# Substitutions in a minibinder against the Rev1 BRCT domain

The binder covers a surface of loops and adjoining helices on the BRCT domain of the DNA repair protein Rev1 from Schizosaccharomyces pombe, where aromatic side chains lie among polar and charged ones. It is a 64-residue minibinder that presents two helices to this surface. All structures and effects on binding are computed, not measured.

Target sequence: SKSDLFHGLAIAINGYTKPSYTELRQMIVSNGGTFIQYVDGKTSISYLVCSFLTPSKARQWKHQKVVKPEWIVDCIKQKKILPWINYRT

Starting binder sequence: NRRAELLRKERHFTAEQNRTMREMREHVEAQGPGAVSRADFERGLAEMRAVIAEFNAEMRRLAQ

A model of the two together, with the target as the first chain:
């Protein structure tokens, strides 16, 4: 569907996901979000999607909102931005 | 220098994705048999390799 659900949100994906990387990217963009492919120390993002978090990645992203792929899916199903903390990876 | 910056981004992105793929393999192996389907895992790896190729191609185009 075409919507503005994720308008103003910059969302990145890391690692293996289900739905797949390609599917999630399309879901984000189709719903008005900005997909961020390259993340470094200068890149500002709203959410980072990943299925699991290693200790190294947990330290690297300690200040990021890191969520499971299900957050994207459920937000779309319910047509609203659900509280991310319930999906924290 | 723009060209050098773009090549640095290419190398950094590739290195980070390679690290992620290694971590994914280790995580899946630690989960034991049947926790993640072989097909789903291999599809995930193939997608990550395609993402690397796409990004590298873009960096080379911008550096021209």
């Amino acid at each position: 569907s075409k919507s503005d659900l994720f308008h103003g949100l910059a969302i990145a994906i890391n690692g293996y996901t289900k739905p797949s990387y390609t599917e999630l990217r399309q879901m984000i963009v189709s719903n008005g979000g900005t997909f961020i492919q390259y993340v470094d120390g200068k890149t500002s993002i709203s959410y980072l999607v990943c299925s699991f978090l290693t200790p190294s990645k947990a330290r690297q992203w300690k200040h990021q909102k890191v969520v499971k792929p299900e957050w994207i899916v459920d937000c779309i199903k319910q047509k609203k931005i659900l509280p991310w903390i319930n999906y924290r990876t | 220098n723009r060209r050098a910056e773009l090549l640095r981004k290419e190398r950094h992105f590739t290195a980070e994705q390679n690290r992620t793929m290694r971590e994914m393999r280790e995580h899946v192996e630690a989960q034991g048999p049947g926790a993640v389907s072989r097909a789903d895992f291999e599809r995930g790896l193939a997608e990550m390799r395609a993402v690397i190729a796409e990004f590298n191609a873009e960096m080379r185009r911008l550096a021209q």

Substitutions always refer to the binder. Each candidate is made from, and compared with, the baseline, meaning the best design so far.

(1) Due to p.Leu7Gln and p.Thr20Val, both in helix 1, the predicted interaction is severely undermined. Leu7 has no stable contact, whereas Thr20 hydrogen-bonds to target Asn14 and Lys57. Valine resembles threonine in shape but lacks its hydroxyl, which may account for the loss. The candidate cannot be placed reliably on the target, however, and neither substitution is tested alone.

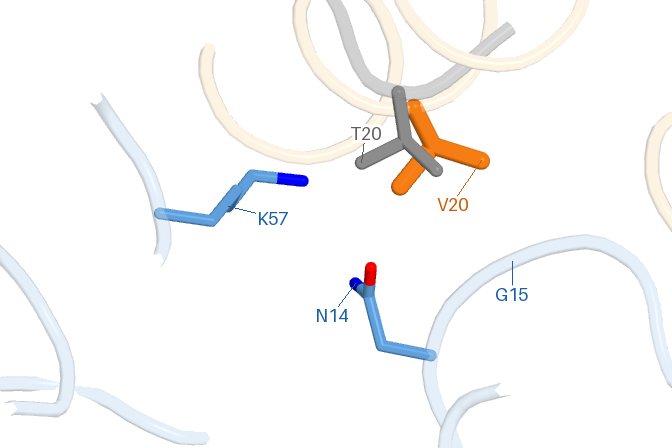
Binder p.Thr20Val, overlaid on the baseline pose, with the old side chain gray, the new one orange and target Asn14, Gly15 and Lys57 blue. Each close-up shows one of several predicted models, with close polar atoms joined by dashes; the text goes by what most predictions agree on, which may be fewer bonds.

(2) The helix 1 pair p.Glu16Leu and p.Glu23Asn seems to hurt predicted binding greatly. In the baseline, Glu16 grazes target Gln60 and Glu23 rests against target Thr54. The candidate has no dependable pose, and these modest contacts do not readily explain so large an effect, although removing two negative charges near target Lys57 could contribute.

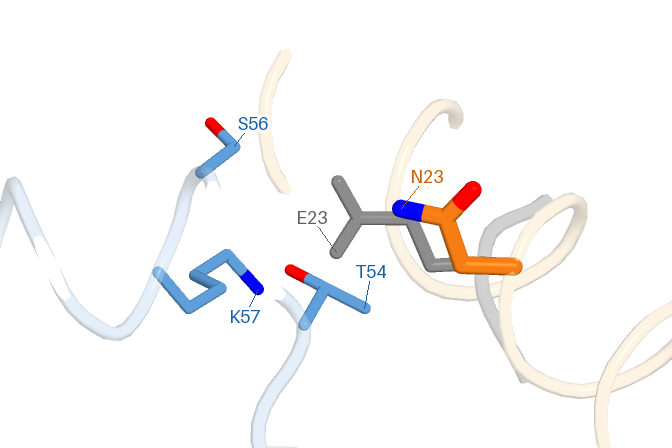
Binder p.Glu23Asn, overlaid on the baseline pose, with target Thr54, Ser56 and Lys57.

(3) Given p.Phe13Ile in helix 1 and p.Glu47Asp in helix 2, binding is expected to be much diminished. Phe13 lies against target Gln37 and Tyr38, while Glu47 hydrogen-bonds to target Ser20, Thr22 and the backbone of Tyr21. Isoleucine lacks the flat ring, and the shorter aspartate may fail to reach its partners, but the new complex is too uncertain to confirm either explanation.

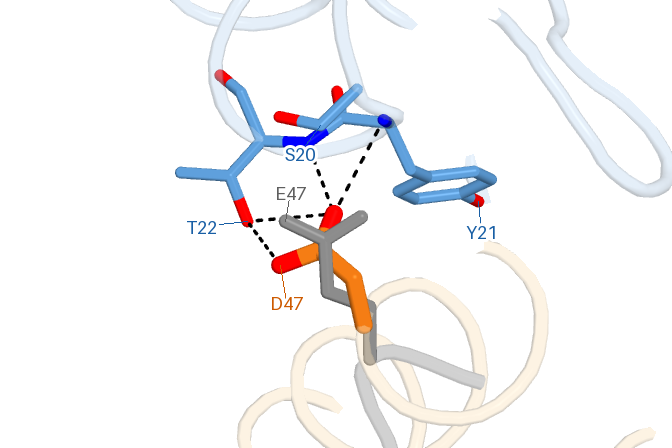
Binder p.Glu47Asp with target Ser20, Tyr21 and Thr22.

(4) With p.Lys9Ile in helix 1 and p.Asp40Arg in helix 2, the modelled interaction is strongly undermined. Lys9 leans on target Tyr38, and Asp40 meets target Tyr16 and forms a salt bridge with target Lys18. Arginine reverses that charge and plausibly brings repulsion, though no trustworthy pose is available to show it. The starting design remains the baseline.

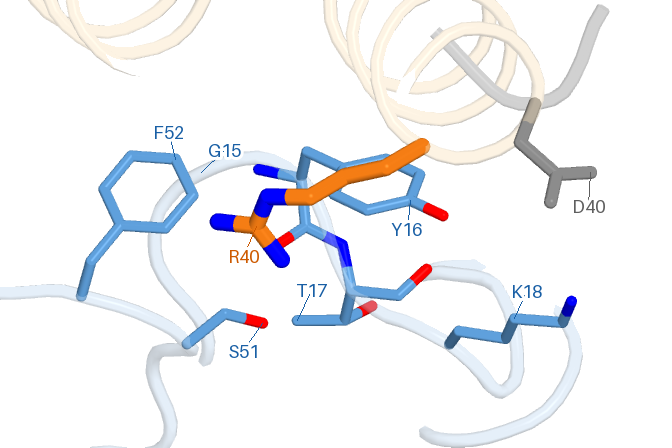
Binder p.Asp40Arg, overlaid on the baseline pose, with target residues including Tyr16, Lys18 and Phe52.

(5) Combining p.Val28Leu in helix 1 with p.Gly44Trp in helix 2 appears to help predicted binding greatly. Gly44 only brushes target Tyr16, whereas Trp44 covers target Gly15 and Tyr16 and hydrogen-bonds to the Gly15 backbone. Leu28 just reaches target Phe52, where Val28 has no lasting contact. Binder Val36 also gains Phe52, while binder Glu23 and Met24 lose their packing against target Thr54 and Gly15, respectively, and the Asp40 salt bridge disappears. The indole probably fills space that glycine leaves empty, although its contribution is not isolated. Both substitutions are carried forward.

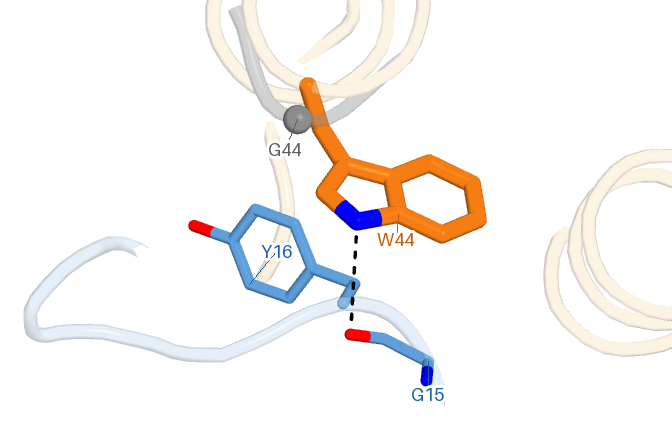
Binder p.Gly44Trp with target Gly15 and Tyr16.

(6) Given p.Phe13Ser and p.Glu47Asp, much weaker binding is expected than for the new baseline. Ser13 loses target Gln37 and scarcely reaches Tyr38. Asp47 holds no stable contact, whereas Glu47 lies against target Tyr21 and hydrogen-bonds to the side chain and backbone of Thr22. Since the charge is conserved, reach seems to matter at position 47, though the missing ring may share the blame.

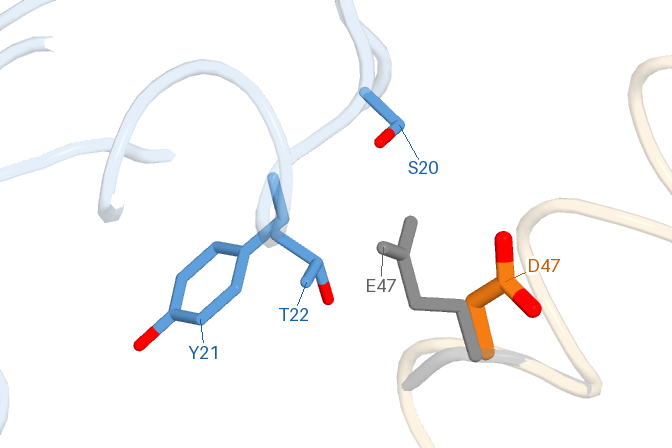
Binder p.Glu47Asp beside target Ser20, Tyr21 and Thr22.

(7) Owing to p.Phe13Tyr and p.Glu47Ser, the computed interaction is badly undermined. No reliable arrangement of the complex emerges. Tyrosine preserves the ring that faces target Gln37 and Tyr38, while serine removes both the length and the charge presented to target Tyr21 and Thr22. Position 47 is therefore the likelier cause.

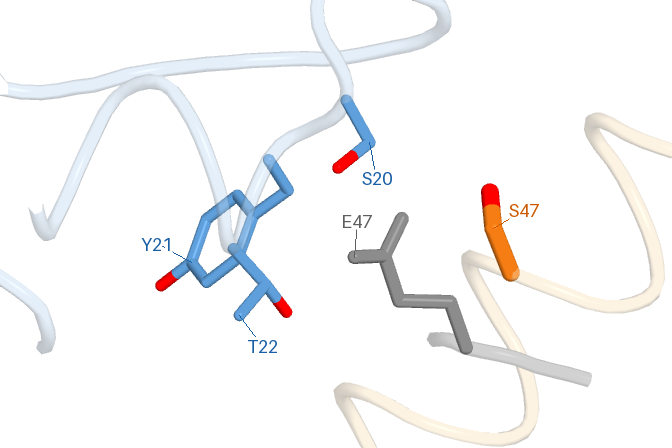
Binder p.Glu47Ser with target Ser20, Tyr21 and Thr22.

(8) Pairing p.Val36Pro, in the loop between the helices, with the reversion p.Trp44Gly seems very harmful to predicted binding. Pro36 keeps valine's contact with target Tyr16 but loses Phe52. Gly44 gives up the hydrogen bond to target Gly15 and nearly all of the indole's packing. Binder Met48 also leaves target Tyr21, and contacts regained by binder Glu23 and Glu47 do not compensate. This supports a role for Trp44, although proline may carry its own cost.

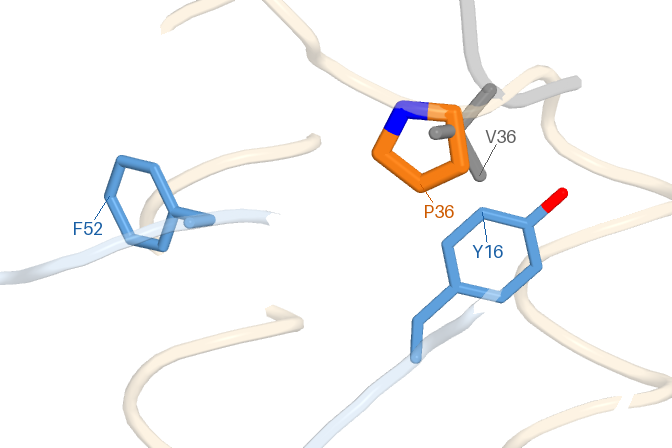
Binder p.Val36Pro with target Tyr16 and Phe52.

(9) Given p.Phe13Ala and p.Glu23Asp, diminished binding is expected. Ala13 still meets target Tyr38 but no longer Gln37. Asp23 loses glutamate's faint contacts with target Thr54, Ser56 and Lys57, and binder Thr20 loses its hydrogen bond to Lys57. Shortening both side chains presumably loosens the fit of helix 1.

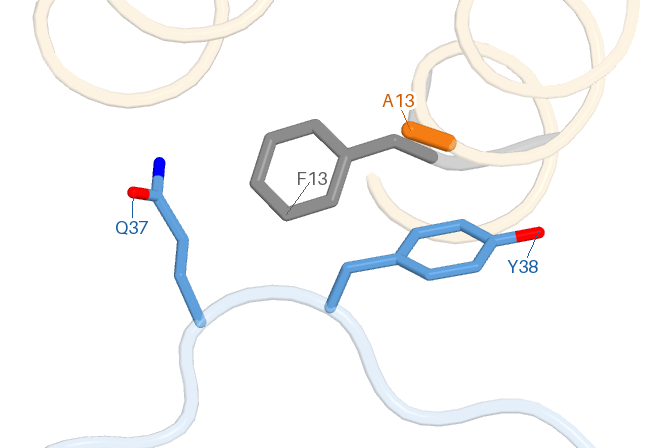
Binder p.Phe13Ala with target Gln37 and Tyr38.

(10) Due to p.Met24Ser and p.His27Arg in helix 1, the predicted interaction is weakened. Met24 sits against target Tyr16 and Phe52, whereas the small Ser24 only skims Tyr16. Arg27 maintains histidine's contact with target Phe52. Packing lost without replacement at position 24 is the more evident explanation, but an effect of arginine cannot be excluded.

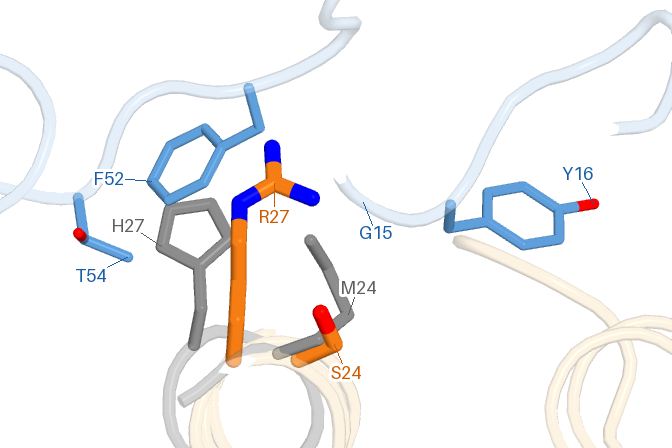
Binder p.Met24Ser and p.His27Arg with target Gly15, Tyr16, Phe52 and Thr54.

(11) Together, p.Phe13Tyr and p.Met24Asp seem to help modelled binding. Tyr13 retains the ring contacts with target Gln37 and Tyr38 and adds a hydrogen bond to Gln37. Asp24 stays against target Phe52, trades methionine's packing on Tyr16 for a hydrogen bond to its backbone, and forms a salt bridge with target Lys57. New hydrogen bonds also join binder Glu16 to target Gln60 and binder Asp40 to target Tyr16. Binder Thr20 switches from target Lys57 to Asn14, and binder Val36 leaves Phe52. Better polar pairing probably underlies the gain, which cannot be assigned to either substitution alone. Both enter the baseline.

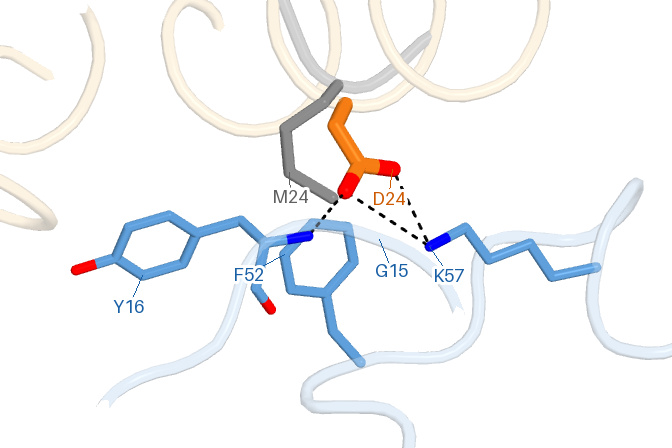
Binder p.Met24Asp with target Gly15, Tyr16, Phe52 and Lys57.

(12) Given p.Arg19Gly and p.His27Phe in helix 1, binding is expected to be essentially unaltered. Gly19 forfeits arginine's hydrogen bond to target Gln60, while Phe27 lies against target Phe52 and Thr54 as histidine does. Binder Glu16 loses its bond to Gln60 and Asp24 its contact with Phe52, but binder Glu23 engages target Thr54 and Lys57, perhaps offsetting these losses. Neither substitution is kept.

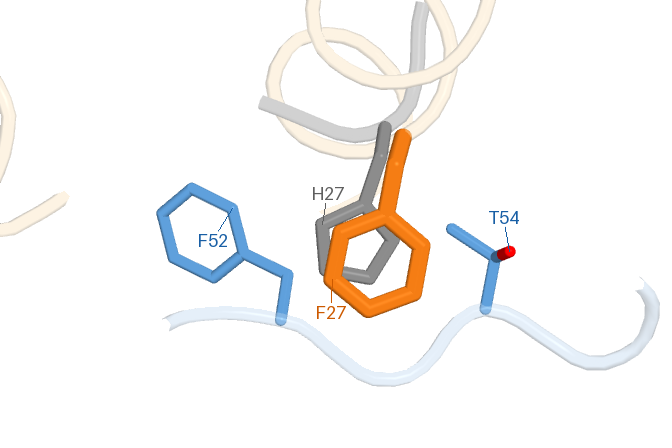
Binder p.His27Phe with target Phe52 and Thr54.

(13) With p.Thr20Tyr and p.His27Leu, the computed interaction is undermined. Tyr20 replaces threonine's hydrogen bond to target Asn14 with one to Gln60 and spreads across target Asn14, Lys57, Gln60 and Trp61. Leu27 preserves the contacts with target Phe52 and Thr54. However, binder Asp24 loses its bond to the target Tyr16 backbone and its contact with Phe52, and binder His12 leaves target Asp40. The bulky tyrosine may gain its contacts at its neighbours' expense.

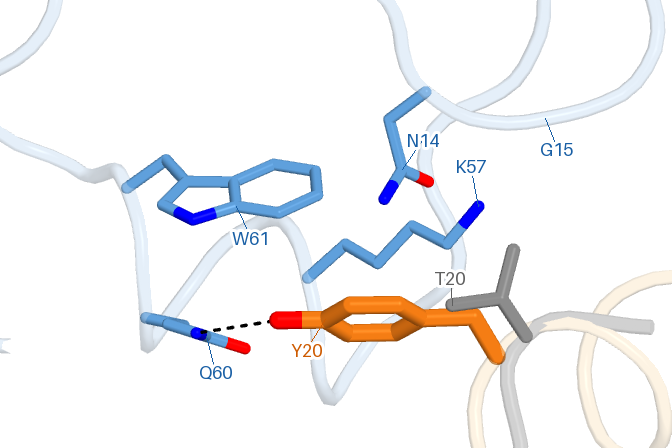
Binder p.Thr20Tyr with target Asn14, Gly15, Lys57, Gln60 and Trp61.

(14) The combination of p.Tyr13Ile and p.Glu23Gly appears to hurt predicted binding severely. Ile13 still touches target Gln37 but loses both the hydrogen bond to it and the contact with Tyr38. Gly23 drops a marginal contact with target Ser56. Binder His12 and Arg19 lose their hydrogen bonds to target Tyr38 and Gln60, respectively, although binder Glu47 gains one to the target Tyr21 backbone. A branched side chain seems a poor replacement for the ring, and glycine may also destabilize the helix.

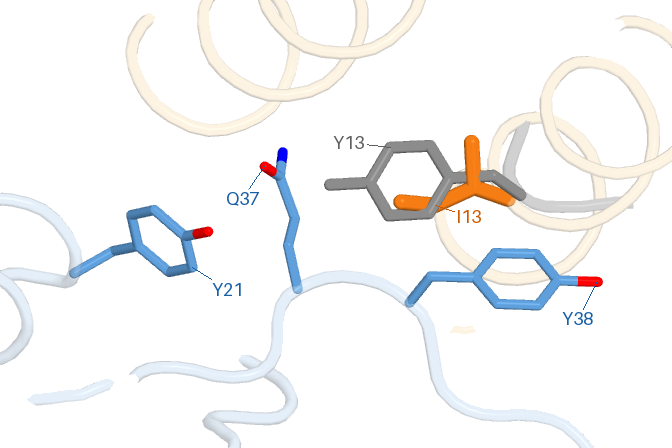
Binder p.Tyr13Ile with target Tyr21, Gln37 and Tyr38.

(15) Given p.Val36Ala in the loop and p.Phe55Leu in helix 2, sharply diminished binding is expected. Ala36 keeps the contact with target Tyr16, but Leu55 reaches only target Gln37, where Phe55 also covers Tyr38. Binder His12 leaves target Asp40, and binder Tyr13 and Arg19 lose their hydrogen bonds. This suggests that Phe55 helps seat the neighbouring helix, though alanine may contribute to the loss.

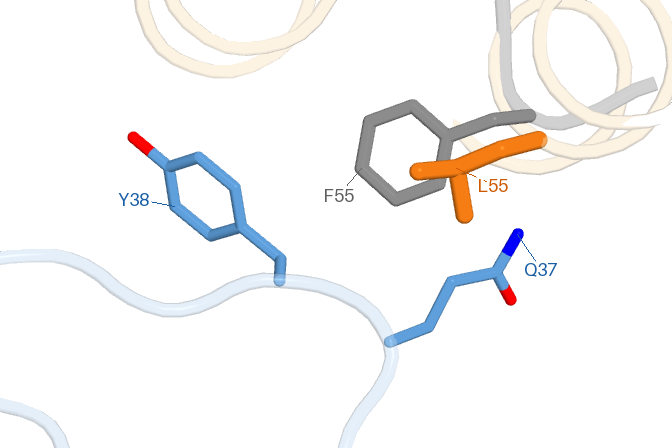
Binder p.Phe55Leu with target Gln37 and Tyr38.

(16) Owing to p.Lys9Arg and p.Glu23Phe, the modelled interaction is weakened. Arg9 rests on target Tyr38 as lysine does, and Phe23 settles against target Thr54, whereas Glu23 only grazes target Ser56. These contacts do not explain the decline, and the baseline is retained.

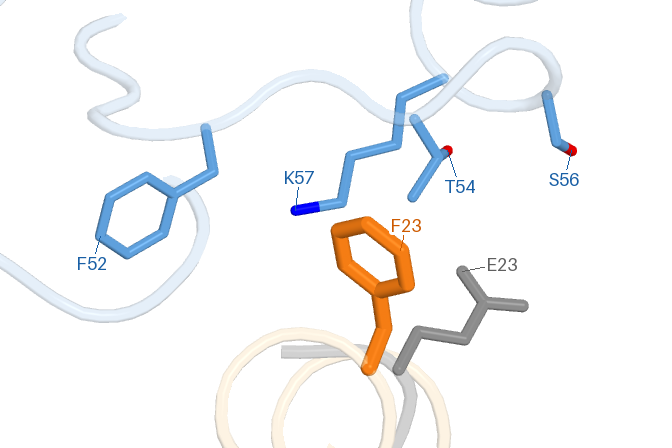
Binder p.Glu23Phe with target Phe52, Thr54, Ser56 and Lys57.

The best design overall is candidate 11, which carries p.Phe13Tyr, p.Met24Asp, p.Val28Leu and p.Gly44Trp. Its interface is modelled with confidence, and its predicted binding is far better than that of the starting design.

Final binder sequence: NRRAELLRKERHYTAEQNRTMREDREHLEAQGPGAVSRADFERWLAEMRAVIAEFNAEMRRLAQ

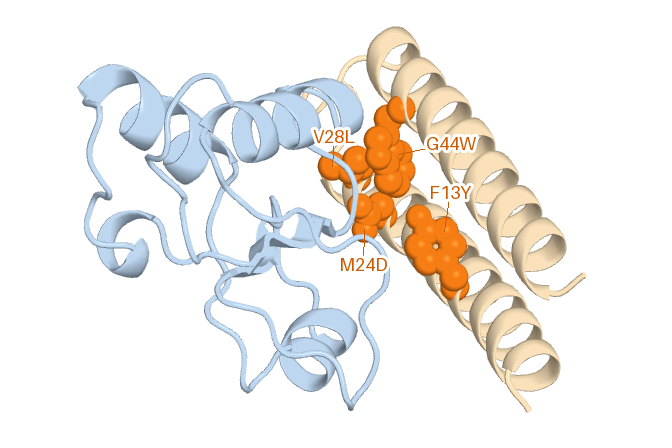
The whole final complex, with the target pale blue, the binder pale orange and the side chains that differ from the start as orange spheres.

The predictions favor a binder that covers this target's exposed aromatic residues and pairs with the polar groups beside them, although every substitution comes with a partner and individual roles remain inferences. At target Gln37 and Tyr38, they favor aromatic rings, namely binder Tyr13 and Phe55. At target Gly15 and Tyr16, they favor a large ring that can donate a hydrogen bond, binder Trp44, accompanied by the hydrophobic Leu28 against target Phe52. The preferred polar residues are a small hydroxyl-bearing Thr20 at target Asn14, a short acidic Asp24 between the target Tyr16 backbone and Lys57, and a longer acidic Glu47 reaching target Ser20 and Thr22.

Binder positions 19 and 27 appear more tolerant, at least of glycine and phenylalanine together. The predictions argue against removing the rings at binder positions 13, 44 and 55, shortening Glu47, placing valine or tyrosine at position 20, or reversing the charge of binder Asp40. They also favor keeping Glu23, since every candidate that replaces it fares worse despite its sparse contacts.